Side-chain recognition in a minibinder for an archaeal LEA type 2 protein

The site on this archaeal LEA type 2 family protein posed a mixed chemical problem. A strand edge offered backbone hydrogen bonds, while a neighboring helix and a proline-containing loop presented largely nonpolar surfaces. A 71-residue minibinder had to satisfy the first while covering the second. All structures and effects described here came from computation, and none from experiment.

Target sequence: MITGFSILNVEGKIDSSDALARQRFPRLNINIDKVSTAGAKLDVEYTFEADYHDGETKDSKRIGHIKLNGVVEVTESKDETTKVLEKWNKDHVLPINLAEEIINGLNFRCSATGTLVAYSLGLIPPLVISTTKIQEGPQNK

Starting binder sequence: QRYRFPSSRALYALFMDYPDADYEEALALLEEMLKDDDDDLSDEEYEQIMEFFKANYELLKLAFARFRQRQ

The binder's N-terminal strand paired with target Ile30 and Ile32. The following loop and first helix lay against the target loop around Leu127, and the third helix ran along the target helix bearing Phe108 and Tyr119. Each mutant was made from, and compared with, the current lead, initially the starting design. All mutations were in the binder.

1. R66D ranked worse than the starting design. In the binder's third helix, Arg66 had rested on target Tyr119 and hydrogen-bonded to its backbone. Aspartate kept the contact but lost the bond, plausibly because a short carboxylate cannot donate to a carbonyl oxygen as arginine can.

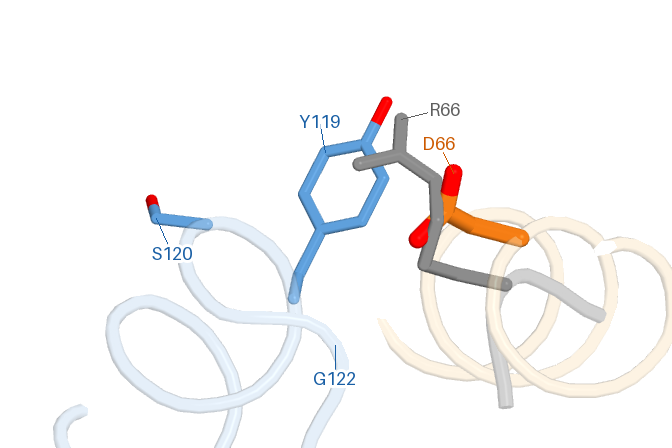
R66D near target Tyr119, Ser120 and Gly122, with the old side chain gray, the new one orange and target residues blue. The close-ups each come from a single predicted structure, whose polar contacts are dashed; the discussion ignores those that don't recur across predictions.

2. The double mutant R2H/F64L ranked far worse. On the binder strand, histidine preserved the interactions of Arg2 with target Asn29 and Asn31. In the third helix, Phe64 had covered target Pro125 and Leu127, whereas leucine reached only the proline. Binder Tyr12 also lost its hold on that leucine. Thinner packing around the target loop was the likelier cause, although the mutations were not separated.

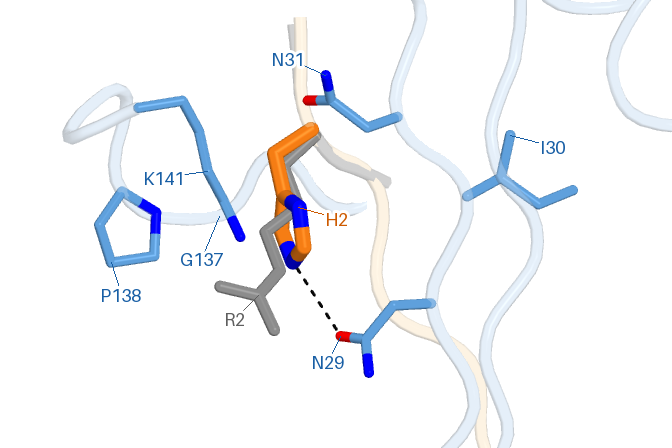
R2H with target Asn29, Ile30 and Asn31 among the residues drawn.

3. F64S alone was expected to reduce affinity greatly. Serine made no lasting contact with the target, giving up both Pro125 and Leu127. This isolated position 64 and suggested that a broad nonpolar side chain was needed to cover that part of the loop.

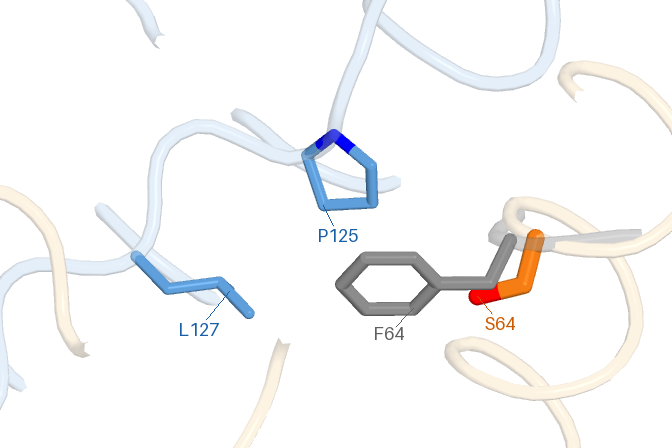
F64S beside target Pro125 and Leu127.

4. Combining A63M, F64V and F67E gave a mutant that ranked far worse. Ala63 had sat against target Tyr119, Phe64 against Pro125 and Leu127, and Phe67 against Gln23 and Ile124. The mutant could not be placed reliably on the target, so its contacts were unknown. Crowding, lost aromatic surface and a charge near nonpolar residues could each have contributed.

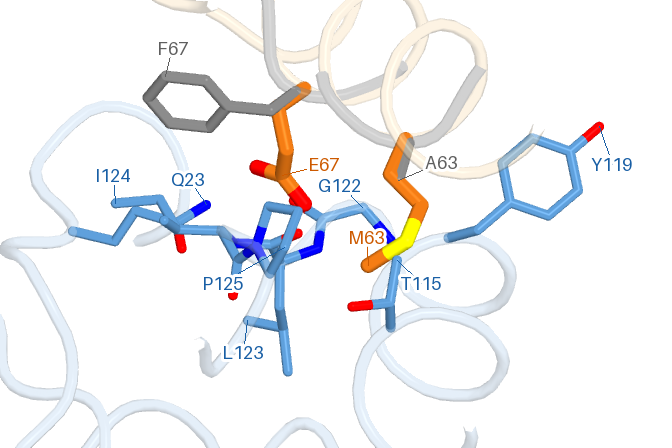
A63M and F67E laid onto the earlier design's pose, near target Gln23, Tyr119 and Ile124.

5. With S7L and Y12W, the ranking fell sharply. Binder Tyr12 had lain against target Phe25, Ile124 and Leu127 and hydrogen-bonded to the loop backbone. Tryptophan retained only Ile124. Ser7 had merely grazed Phe25, Pro26 and Leu127, but its leucine replacement met target Phe108 in a shifted pose. Strand pairing with target Ile30 and Ile32 was lost, suggesting that one or both larger residues disturbed the overall fit.

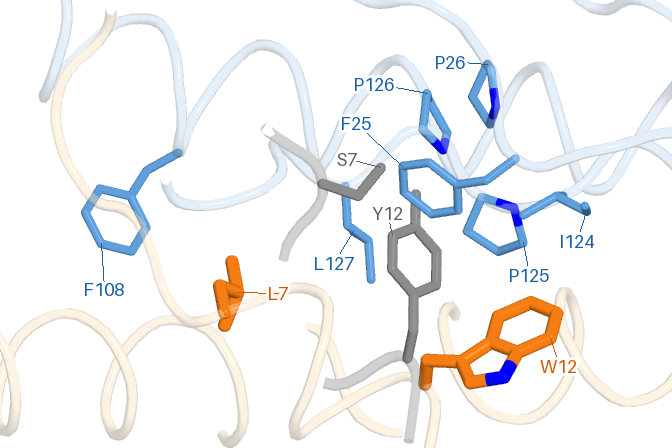
Y12W and S7L with target Phe25, Phe108, Ile124 and Leu127.

6. L60H ranked far worse. Leu60, in the third helix, had touched target Leu127. Histidine kept that contact and added target Thr115, although binder Gln48 lost its hydrogen bond to target Asn104. The extra contact brought no benefit, perhaps because a polar imidazole was costly to bury in a place suited to leucine.

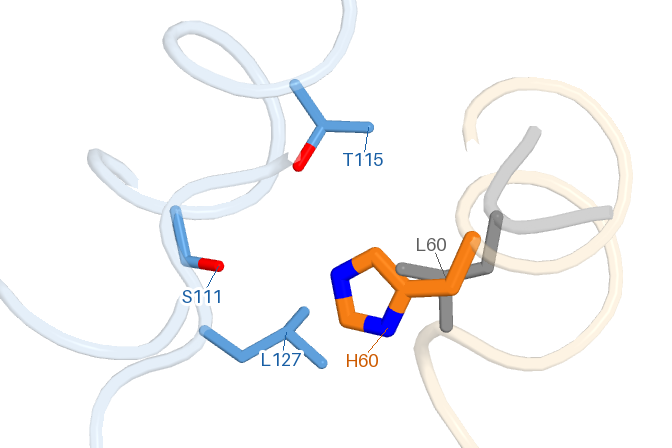
L60H near target Ser111, Thr115 and Leu127.

7. A large loss of predicted affinity followed A63R. Alanine had fitted against target Tyr119, whereas arginine found no stable partner. The binder shifted, and its Ser8 lost both backbone pairing and packing with target Leu127. Together with mutant 4, this suggested little room for a long side chain where the two helices met.

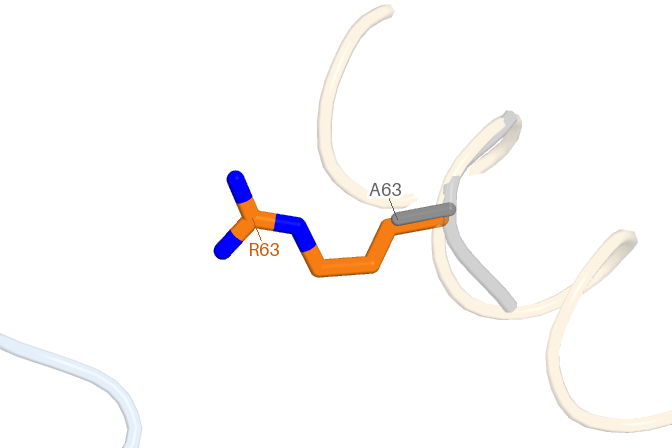
A63R with the old binder laid onto the new pose, where no target residue was close enough to draw.

8. R4E ranked better and became the current lead. Both arginine and glutamate at this strand position only brushed target Leu28 and Asn29. Binder Phe5 gained packing against those residues and Ser7 against target Phe25, while Ser8 and Tyr12 lost some hydrogen bonds to the target loop. The charge reversal may have helped the strand settle, but the glutamate's own contacts did not explain the gain.

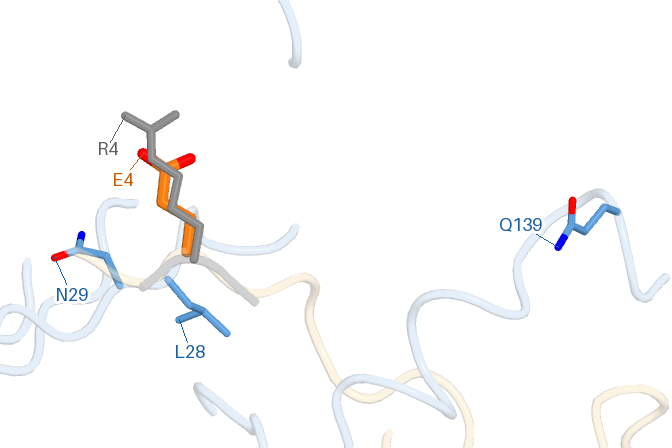
R4E near target Leu28, Asn29 and Gln139.

9. The pair F67L/R70N was expected to enhance affinity and was carried forward with R4E. Near the end of the third helix, leucine kept the contact of Phe67 with target Ile124 but dropped Gln23. Asparagine gave up the contact of Arg70 with target Leu20 and its bond to the Leu121 backbone. Binder Arg66 now touched target Gly122, and Ser7 bonded to the backbone of target Pro26. Smaller residues may have let the helix end seat better, though neither could be credited alone.

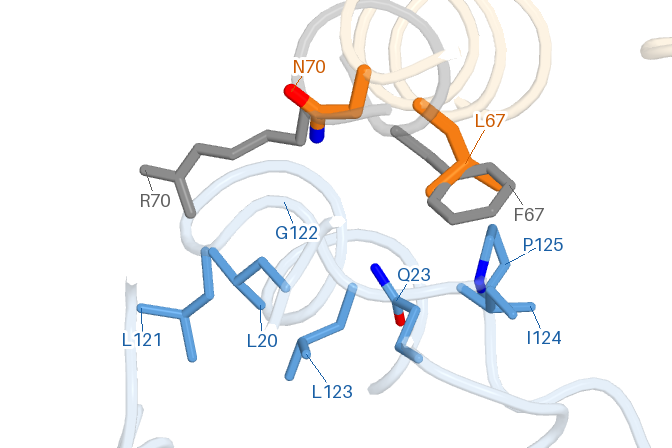
F67L and R70N near target Leu20, Gln23, Leu121 and Ile124.

10. Q1M, L11V and F52L together ranked worse. Methionine kept the contacts of Gln1 with target Ile32 and Val93, and Val11 still touched target Leu127. The clearest change lay in the third helix, where Phe52 had spanned target Phe108, Ser111, Ala112, Leu127 and Ile129. Leucine reached only the first two, so the lost bridge between the target's helix and loop was a plausible cause.

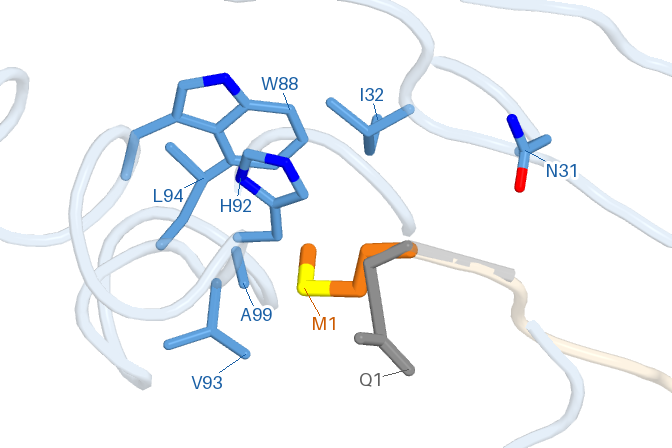
Q1M near target Ile32, Trp88, Val93 and Leu94.

11. The single mutation N56I ranked far worse. Asn56, in the third helix, had scarcely reached target Ala112, and isoleucine now pressed against it. At target Phe108, binder Ile49 gained a contact and Glu51 lost one. These small changes did not account for so large a decline, although a branched side chain may have fitted poorly between the helices.

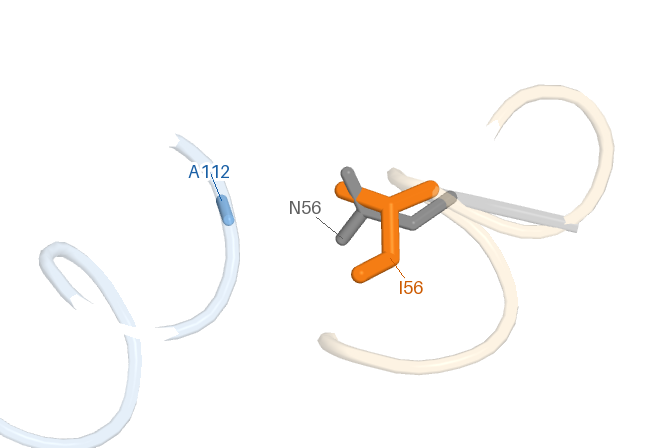
N56I beside target Ala112.

12. Predicted affinity dropped steeply for L11S/F52E/N56H. Ser11 all but lost target Leu127, and Glu52 only skimmed the surface that phenylalanine had covered. His56, unlike asparagine, lay against target Phe108 and Ala112 and bonded to the Phe108 backbone. That bond apparently could not offset two nonpolar residues turning polar, and the larger histidine may itself have been unfavorable.

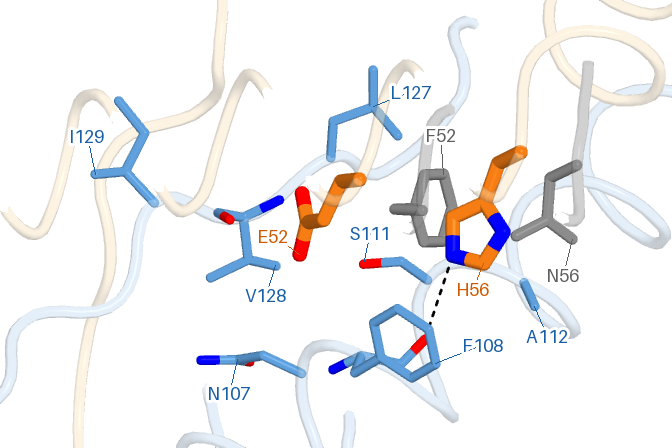
F52E and N56H near target Phe108, Ser111, Ala112 and Leu127.

13. Q1N/R2N left the ranking about the same and was not retained. Asn1 preserved the backbone pairing with target Ile32 and the contact with Val93. Asn2 lost the hydrogen bond of arginine to target Asn29 but still touched it and bonded to Asn31. The tolerance was consistent with a strand end held mainly through its backbone.

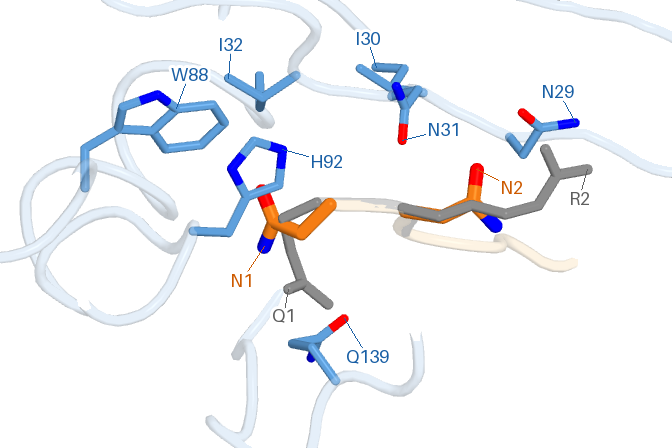
Q1N and R2N near target Asn29, Asn31 and Ile32.

14. The triple mutant Q1M/Y3F/S7Y ranked better and became the current lead. Met1 extended its packing beyond target Val93 to Ile32, Trp88 and Leu94, while Phe3 kept the contacts of tyrosine with target Ile103 and Ile134. Ser7 had touched target Phe25 and bonded to the Pro26 backbone. Tyr7 spread across Phe25, Pro26, Ile124, Pro126 and Leu127 and bonded to the Pro125 backbone instead. Greater nonpolar coverage probably helped, but the individual contributions were not resolved.

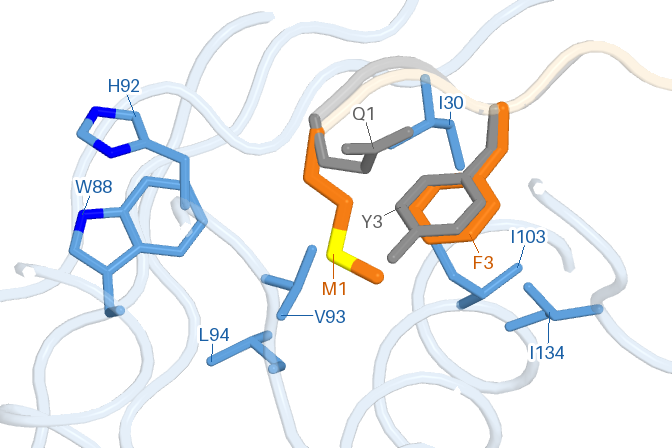
Q1M and Y3F near target Trp88, Val93, Leu94, Ile103 and Ile134.

15. Q48M with F52Q was expected to reduce affinity. Methionine kept the contact of Gln48 with target Phe108 and added Ser130, but lost the bond to the Asn104 backbone. Gln52 hydrogen-bonded to target Ser111 and the Val128 backbone, yet of the former packing partners it retained only Phe108. New polar bonds seemed a poor exchange for the aromatic ring.

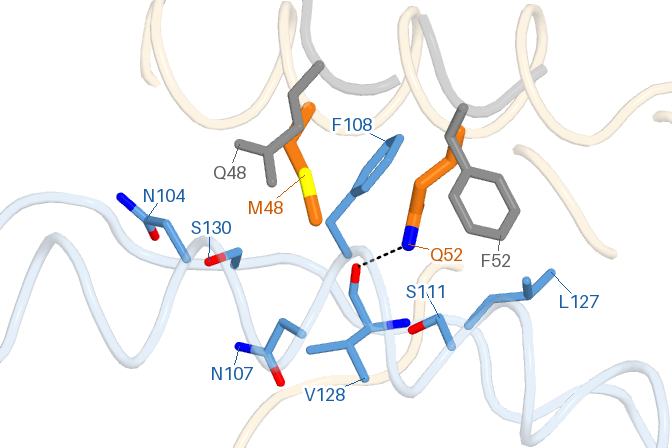
F52Q and Q48M near target Asn104, Phe108, Ser111 and Val128.

16. Little change in rank accompanied I49T, and the current lead stood. Ile49, in the third helix, had rested on target Ile129, which the smaller threonine hardly reached. Binder Gln48 also lost contact with target Phe108. These nonpolar contacts therefore appeared to contribute little.

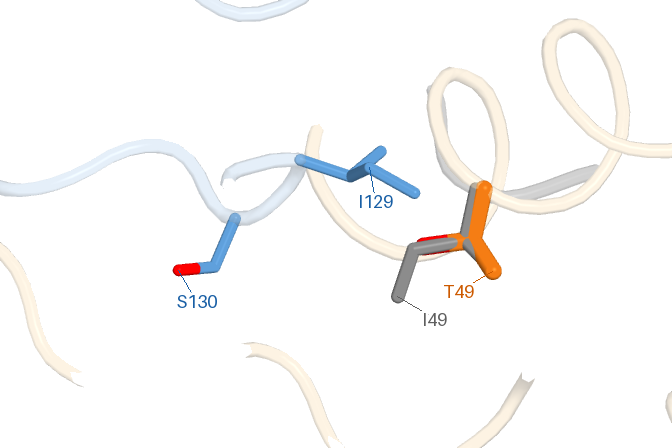
I49T beside target Ile129 and Ser130.

17. Y7F, Q48H and F64Y in combination ranked worse. Phe7 kept most of the tyrosine's packing and added target Leu28, but lost Pro126 and the bond to the Pro125 backbone. His48 touched target Phe108 and Ser130 without bonding to Asn104. Tyr64 kept target Pro125 but lost Leu127, as leucine had in mutant 2. Removing one hydroxyl and adding another may both have hurt, but no mutation could be singled out.

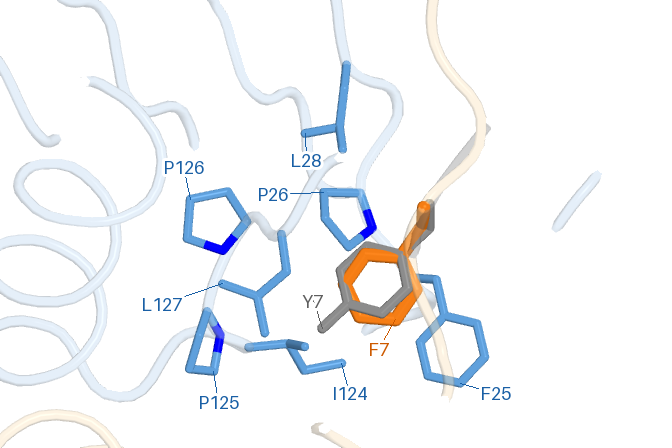
Y7F near target Phe25, Pro26, Pro125 and Leu127.

18. Q48F ranked about the same and was not adopted. Phenylalanine gave up the hydrogen bond to the backbone of target Asn104 and lay against Asn107 and Phe108. The bond was thus dispensable, at least with a ring in its place, which suggested that the declines in mutants 15 and 17 owed more to their other mutations.

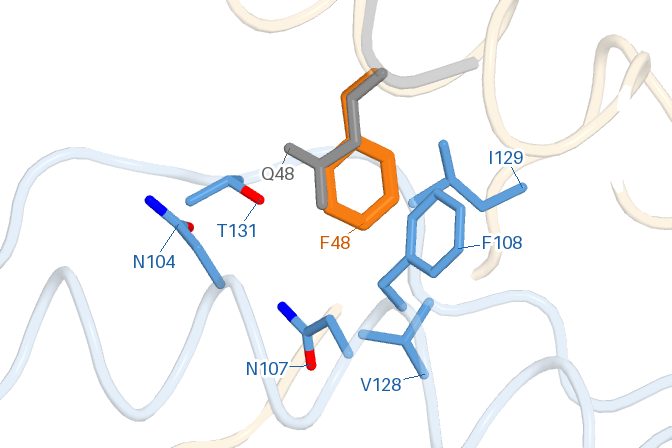
Q48F near target Asn104, Asn107 and Phe108.

The best design overall was mutant 14, carrying Q1M, Y3F, R4E, S7Y, F67L and R70N. It ranked far better than the starting design, and its interface was predicted with confidence.

Final binder sequence: MRFEFPYSRALYALFMDYPDADYEEALALLEEMLKDDDDDLSDEEYEQIMEFFKANYELLKLAFARLRQNQ

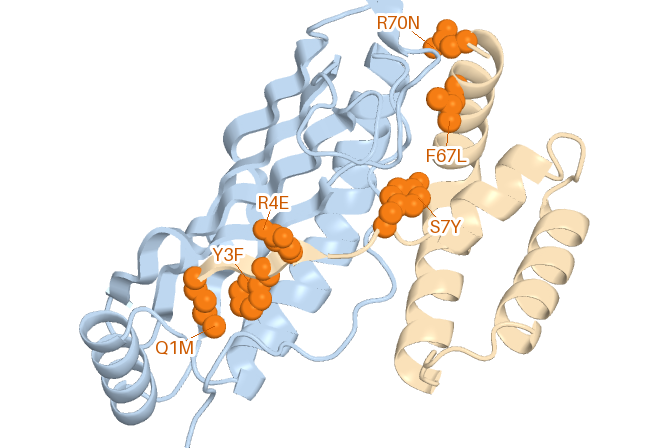
The final complex, with the target pale blue, the binder pale orange and side chains that differ from the start as orange spheres.

The predictions favored a paired strand backed by close nonpolar packing. Binder Met1, Phe3 and Phe5 formed backbone bonds with target Ile32, Ile30 and Leu28 while their side chains covered the adjoining hydrophobic surface. Glutamate was preferred to arginine at position 4. Around target Leu127, the favored binder residues were Tyr7, with both a ring and a hydroxyl, Ser8 for backbone pairing, and Leu11 and Tyr12 for packing, although these assignments rested on contacts and combined mutations.

In the binder's third helix, the predictions favored phenylalanine at 52 to bridge the target's helix and loop, and at 64 to cover target Pro125 and Leu127. They also favored leucine at 60, a small alanine at 63, and arginine at 66 to bond with the backbone at target Tyr119. Leu67 and Asn70 were preferred as a pair, while positions 1, 2, 48 and 49 tolerated some variation. The changes to avoid were smaller or more polar replacements for Phe52 and Phe64, histidine at 60, aspartate at 66, and added bulk at 56 or 63, even where the substitution created a new contact.